The target is glyoxalase from Streptomyces: MTILKTYARLWSDDLDRALPLLEELTGEQPHLRMAFEEVALAAIGDFLVIAGPAEERARYGHGSATVVVDDLDALLTTLAYAGAVITTPATPGPTGRFLYARHADGTEIEYVEWTPELVRRIIRP

The starting binder is a nanobody, numbered sequentially rather than by an antibody scheme: EVQVVESGGGLVQPGGSLRLSCAASGFSDTDIILFIGWYRQAPGNQHERVAIIFLGGSTSYPDSVKGRFTISRDNAKNTGYLQMNSLKSEDTAVYYCATSILDTGGTMTTYWGQGTQVTVSS

Folding the sequences together gives this model.
């Protein structure tokens, strides 16, 4: 099991307001940009911006990071051994399967296994 | 321009079957269909997602249709299908296909068809 990418999660009312500073700081444009269920998402550098009305964002407000892994099932084994609690079970989504886990220290993280196509396009172009 | 066209709706008796099709066209061969979803809306009701299939083949259904509806996709034809079996009067609705496409720049856009009427009448 390998971590392929780690995103720090940021919240905003509006992607168009949030992105200019991140574009300047990273020197990059977003490499992933989508709208799903009343929120907009953008991945830029090592940031994942979650934007939209505060109530819609709240459905994503319990994780501090999004971590892309190459093997979610192997990750589950490691999490179980370390005493983490799965707060959202492995669920299919547009980029691949994801779950939320709360570590023993209280940290909550979204773990996602992207599809091979998305990994090739974004991580290993 | 990207177009999404549903077909296969119609009138059917309770217990019958229908197969809906969702054909997507007008996007680049370097673009990727991330998911295909079917939604329905009956008069006076809100939207309900009834099936979704993701690029990797994983599917999801609400309890109201689980075991009766099956979504599939034919990637060579850029077409999704919804097989609806054991239809009930409660399934009467306009069914809409949503196709989500990722372009080479990493932007996902969801395109909707015009809707196809399914009527289950006793």
């Amino acid at each position: 099991m390998t971590i392929l990418k780690t995103y720090a999660r940021l919240w905003s009312d509006d992607l168009d307001r949030a992105l200019p500073l991140l574009e300047e700081l990273t020197g990059e444009q977003p490499h992933l940009r989508m709208a799903f269920e009343e929120v907009a998402l953008a991945a830029i550098g090592d940031f994942l911006v979650i934007a939209g009305p505060a109530e819609e964002r709240a459905r994503y407000g319990h994780g501090s990071a999004t971590v892309v892994v190459d093997d979610l099932d192997a990750l589950l084994t490691t999490l179980a051994y370390a005493g983490a609690v799965i707060t959202t079970p492995a669920t299919p989504g547009p980029t691949g399967r994801f779950l939320y886990a709360r570590h023993a220290d209280g940290t909550e993280i979204e773990y996602v296994e992207w599809t091979p196509e998305l990994v090739r396009r974004i991580i290993r172009p | 321009e990207v177009q999404v066209v549903e077909s296969g709706g119609g009138l059917v008796q309770p217990g019958g079957s229908l197969r809906l099709s969702c054909a997507a066209s007008g996007f680049s061969d370097t673009d990727i269909i991330l998911f295909i979803g079917w939604y329905r809306q009956a008069p006076g009701n809100q939207h309900e997602r009834v099936a979704i299939i993701f690029l990797g083949g994983s599917t999801s259904y609400p309890d109201s249709v689980k075991g009766r509806f099956t979504i599939s996709r034919d990637n060579a034809k850029n077409t999704g299908y919804l097989q609806m079996n054991s239809l009930k009067s409660e399934d009467t609705a306009v069914y809409y296909c949503a196709t989500s496409i990722l372009d080479t720049g990493g932007t996902m856009t969801t395109y909707w068809g015009q809707g196809t009427q399914v009527t289950v009448s006793s």

All structures and binding outcomes here are computed by a model, not measured.

Does T30W make a stronger binder, a weaker one, or no change? No change is predicted. Binder Thr30, in CDR1, hydrogen bonds to target Arg121 through its backbone, and tryptophan keeps that bond, which probably explains why the side chain matters little. The starting design remains the parent, the best so far.

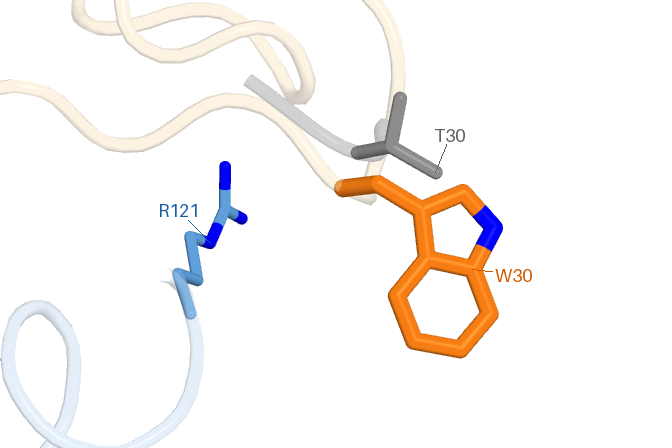
T30W beside target Arg121, with the old side chain in gray, the new one in orange and the target in blue. Each close-up shows one of several predicted models, with close polar atoms joined by dashes; the text follows the consensus of the predictions, so the two can differ.

Is the F35L mutant predicted to be the better binder? Yes, and it becomes the parent. At this CDR1 position, both phenylalanine and leucine lie against target Phe36 and Pro94. Either suits such a nonpolar patch, and the unchanged contacts do not explain the gain.

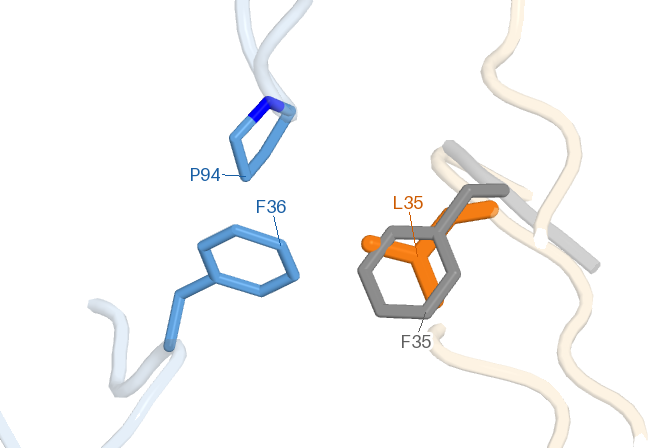
F35L with target Phe36 and Pro94.

What is your verdict on I32L with S60L: a help, a hindrance, or neither? A predicted help, and both mutations are carried forward. In CDR1, binder Leu32 rests against target Arg121 as isoleucine did. In CDR2, Ser60 has no lasting contact, whereas Leu60 reaches target Pro92, although binder Leu55 loses target Thr115. The new nonpolar contact with the proline ring may contribute, but neither mutation is tested alone.

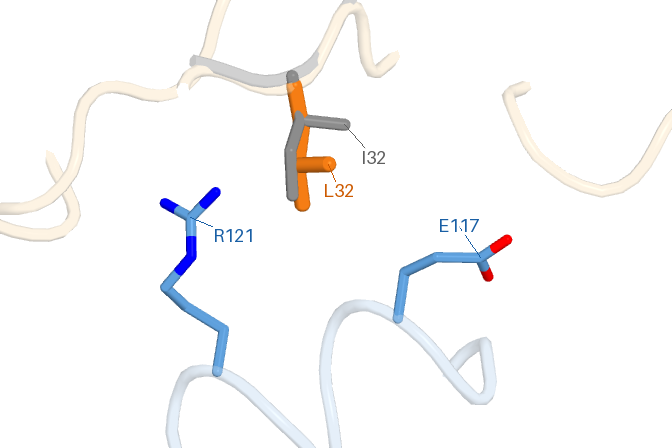
I32L with target Glu117 and Arg121.

Where does the mutant with L32Y, T104E and M108F belong: stronger, weaker, or unchanged? Far weaker in the prediction, so the parent stays. In the parent, binder Leu32 leans on target Arg121 and CDR3 Thr104 grazes it. Met108, also in CDR3, pairs its backbone with that of target Arg33 and lies against target Met34. The mutant cannot be placed reliably on the target, so its contacts are unknown and no single mutation can be blamed.

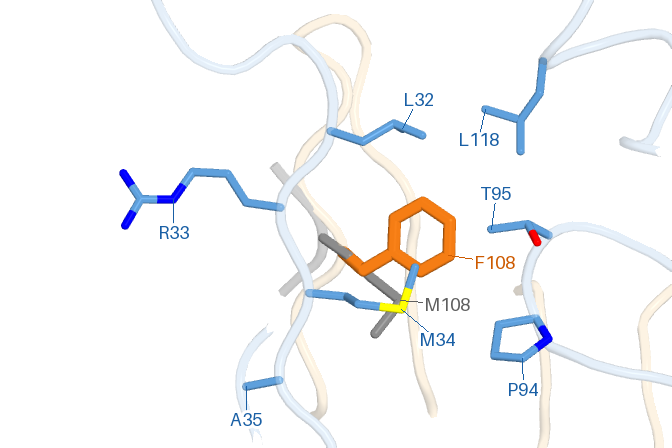
M108F with nearby target residues, including Arg33, Met34 and Ala35.

Is L60Y expected to bind better than the parent? No, worse, and Leu60 stays. The tyrosine keeps target Pro92 and reaches Arg97, and binder Arg49, Ile52 and Phe54 gain contacts nearby. However, framework Arg49 loses its salt bridge to target Glu37, and binder Leu35 and Phe54 both leave target Pro94. The larger ring seems to shift the binder at a net cost.

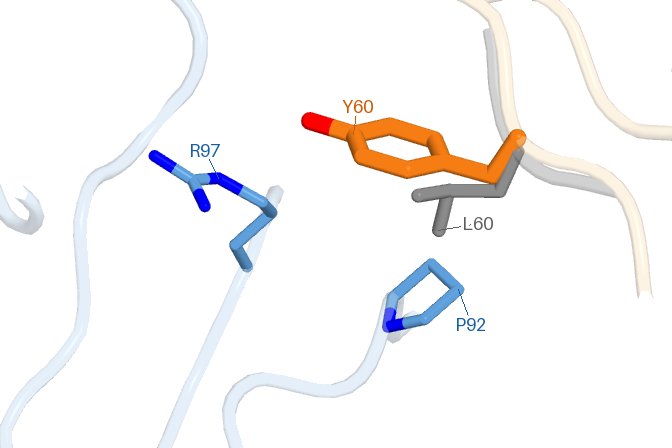
L60Y with target Pro92 and Arg97, the old binder overlaid on the new pose.

Does S58G help binding, hinder it, or do neither? It is predicted to help, and Gly58 joins the parent. Ser58 in CDR2 sits against target Pro92, while glycine only brushes it. Less contact does not itself explain a gain, though glycine might relieve crowding or permit a more favorable backbone shape.

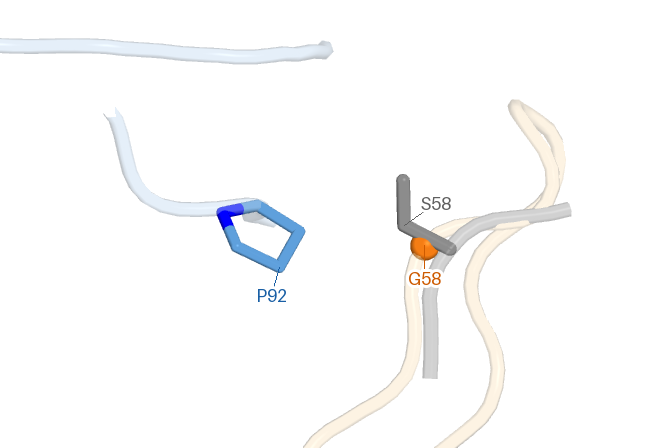
S58G beside target Pro92.

Would you class L35W as stronger, weaker, or unchanged? Predicted binding is about unchanged, so Leu35 stays. Tryptophan meets the same target residues, Phe36 and Pro94. The site evidently has room for a large ring, so the earlier gain with leucine is unlikely to mean simply that smaller is better.

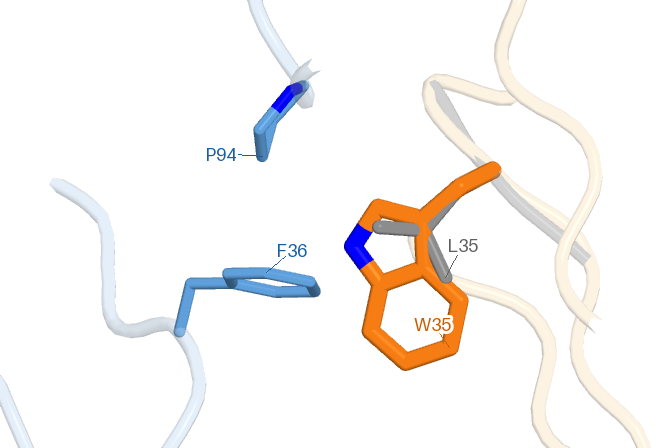
L35W with target Phe36 and Pro94.

Is the mutant with L34W and F54R predicted to be the better binder? No, it is far worse and is set aside. In the parent, CDR1 Leu34 skims target Met34 and Pro94, while CDR2 Phe54 covers target Phe36, Pro92, Gly93 and Pro94. No trustworthy arrangement emerges for the mutant. A charged arginine plausibly suits that nonpolar surface poorly, but the bulky tryptophan could also be responsible.

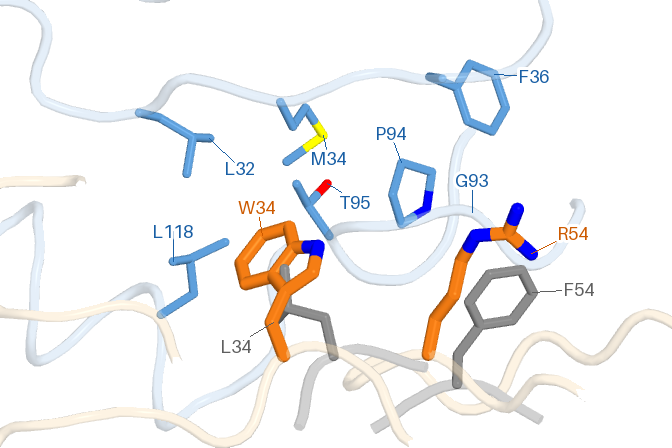
F54R and L34W with nearby target residues, including Met34, Phe36, Gly93 and Pro94.

How do you judge G106N: help, hindrance, or neither? Neither, according to the prediction, and the parent keeps glycine. Gly106 in CDR3 forms a backbone-to-backbone hydrogen bond with target Arg33. Asparagine retains it, adds hydrogen bonds to target Arg121 and the His31 backbone, and touches target Leu32 and Ile122. Meanwhile, binder Leu102 loses target Leu32. That loss, or the cost of stripping water from an amide, may offset the additions.

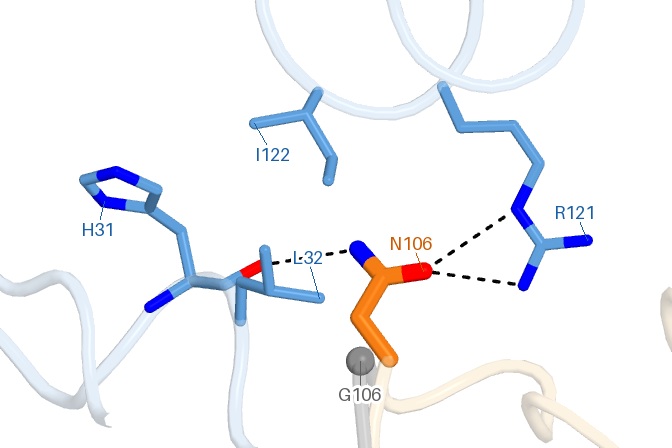
G106N with target His31, Leu32, Arg121 and Ile122.

Which bin fits T59I with T104A: stronger, weaker, or no change? No change is predicted, and neither mutation is kept. Before and after, CDR2 position 59 only grazes target Pro92, and CDR3 position 104 only grazes target Arg121. Both appear too peripheral for these swaps to matter.

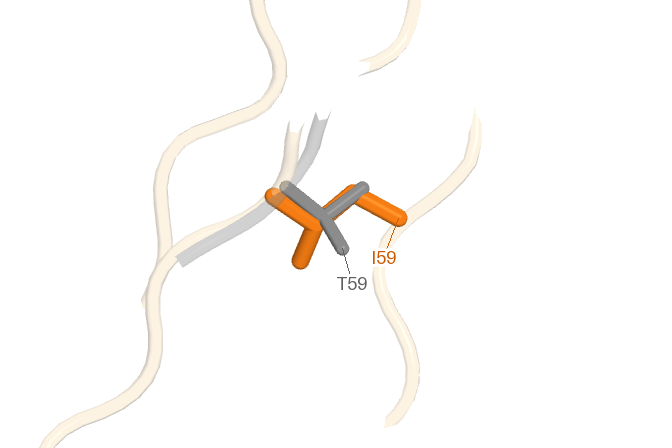
T59I, with no target residue close enough to be drawn.

Is T104E alone expected to improve binding? No, it is comparable, and Thr104 stays. Despite its opposite charge, glutamate makes only glancing contact with target Arg121, as threonine does, and forms no salt bridge. This suggests that the earlier triple mutant suffers mainly from L32Y, M108F or the combination.

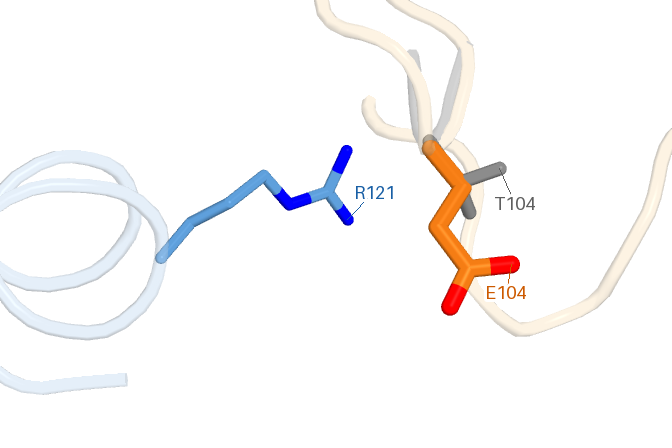
T104E beside target Arg121.

Is G105R a help, a hindrance, or neither? Neither, as modelled, so the parent stands. Both glycine and arginine at this CDR3 position hardly reach target Pro30 and His31. The long, charged side chain apparently finds no partner.

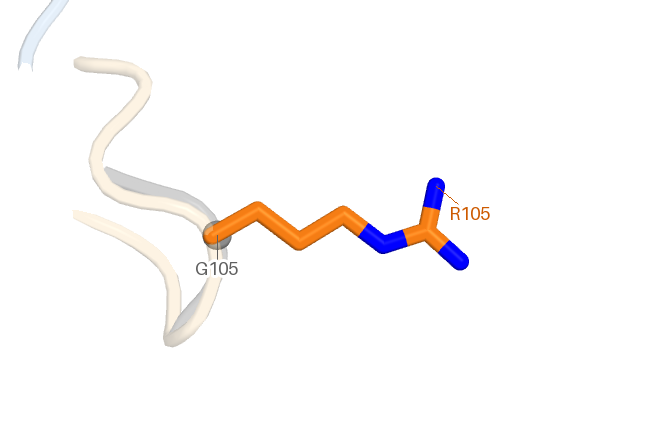
G105R, with no target residue near enough to show.

Does D29F sort as stronger, weaker, or unchanged? Its computed binding is about unchanged, and Asp29 stays. Neither residue at this CDR1 position holds a contact with the target, which probably explains why so large a chemical change has so little effect.

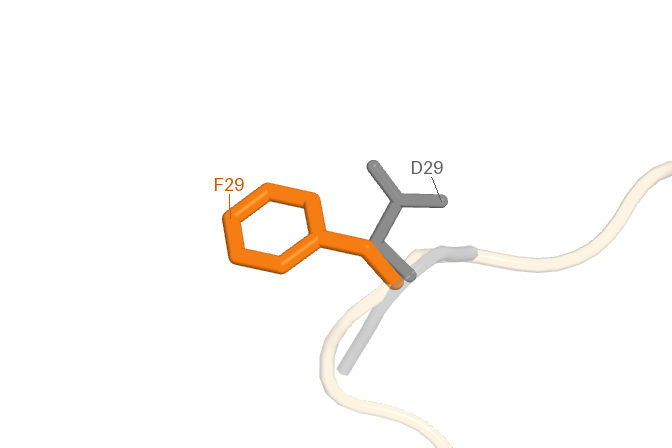
D29F, with no target residue within drawing range.

Is the mutant with L35F, S100G and G106N predicted to be the better binder? Yes, and all three mutations enter the parent. The restored Phe35 keeps target Phe36 but loses Pro94. CDR3 position 100 has no stable contact as serine or glycine. Asn106 keeps the backbone bond to target Arg33, adds hydrogen bonds to target Arg121 and the His31 backbone, and meets target Ile122. Elsewhere, framework Tyr39 gains a hydrogen bond to target Glu37, and binder Leu102 loses target Leu32. Since G106N alone is neutral, the gain appears to need at least one of the other mutations. Gly100 might let the loop settle differently, but no mutant isolates it.

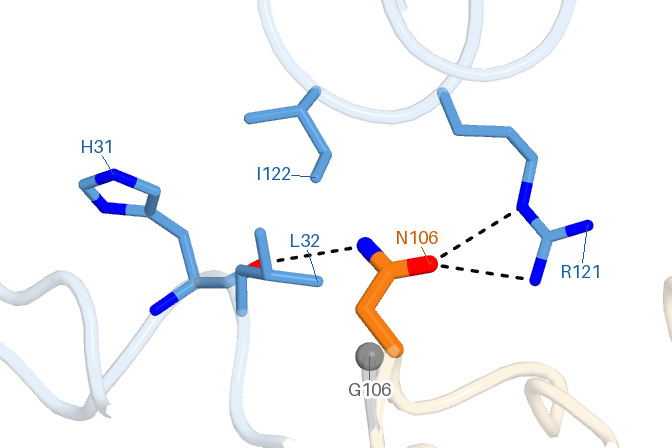
G106N in the triple mutant, with target His31, Leu32, Arg121 and Ile122.

What is your call on M108Y: help, hindrance, or neither? A large predicted hindrance, so Met108 stays. Tyrosine preserves the backbone bond to target Arg33 and the contact with target Met34, and even adds Ala35, so the contacts do not explain the drop. Flexible methionine may fit where a rigid ring does not, which would also agree with the poor result for the mutant containing M108F.

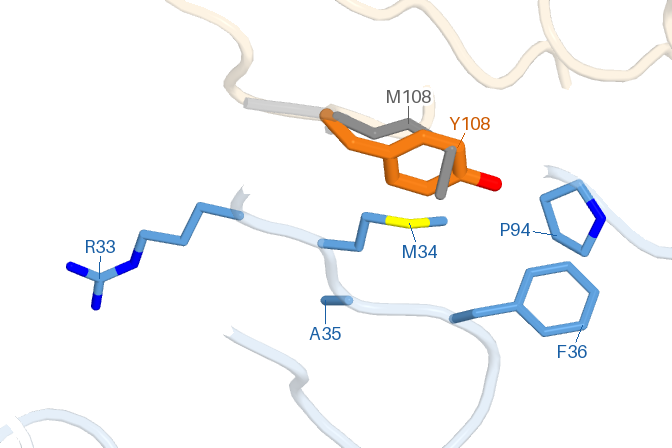
M108Y with target Arg33, Met34, Ala35, Phe36 and Pro94.

Does L34H give a stronger binder, a weaker one, or no change? A weaker one is predicted, and Leu34 stays. Leucine lightly touches target Met34 and Pro94, whereas histidine hydrogen bonds to the Pro94 backbone. Binder Asn106 also shifts its packing from target Ile122 to Arg121. The new bond may not repay the cost of putting a polar ring in nonpolar surroundings.

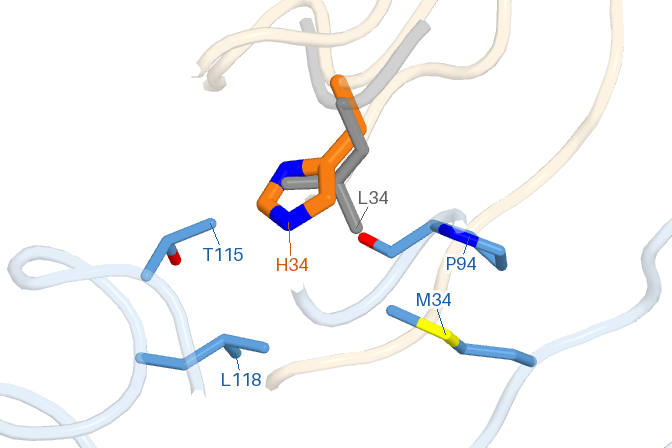
L34H with target Met34, Pro94, Thr115 and Leu118.

The best design overall carries I32L, S58G, S60L, S100G and G106N. It has a confidently modelled interface and is predicted to bind far better than the start. Its sequence is: EVQVVESGGGLVQPGGSLRLSCAASGFSDTDLILFIGWYRQAPGNQHERVAIIFLGGGTLYPDSVKGRFTISRDNAKNTGYLQMNSLKSEDTAVYYCATGILDTGNTMTTYWGQGTQVTVSS

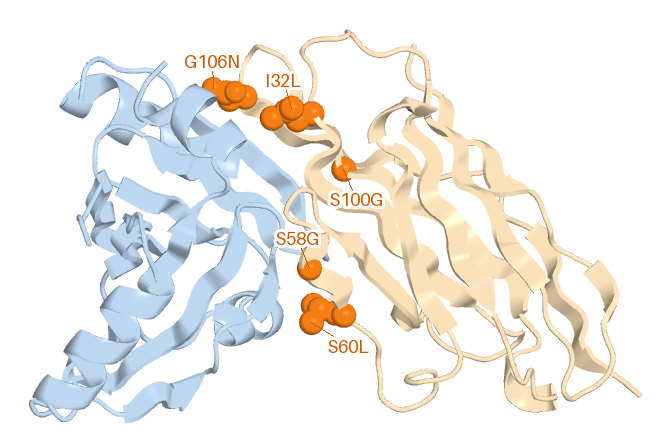
The final complex, with the target in pale blue, the binder in pale orange and the side chains that differ from the start as orange spheres.

The predictions favor nonpolar cover for target Phe36 and the stretch from Pro92 to Pro94. Binder Phe54 spans this patch, supported by Ile52, Leu60 and a hydrophobic residue at 35, with glycine preferred to serine at 58. Beside it, target Glu37 takes a positive charge from binder Arg49 and a hydrogen bond from Tyr39.

In CDR3, the favored design pairs the backbones of Asn106 and Met108 with target Arg33 and lays the flexible methionine against target Met34. Asparagine at 106 is favored only in company with Gly100 and Phe35. Target Arg121 is held by the backbones of binder Thr30 and Asp103, a hydrogen bond from Asn106 and the aliphatic side chain of binder Leu32.

The predictions argue against tyrosine at binder positions 60 and 108 and histidine at 34, even though each adds a contact. L32Y, M108F, L34W and F54R are suspect too, though tested only in combinations. The swaps tried at binder positions 29, 30, 59, 104 and 105 offer no predicted gain.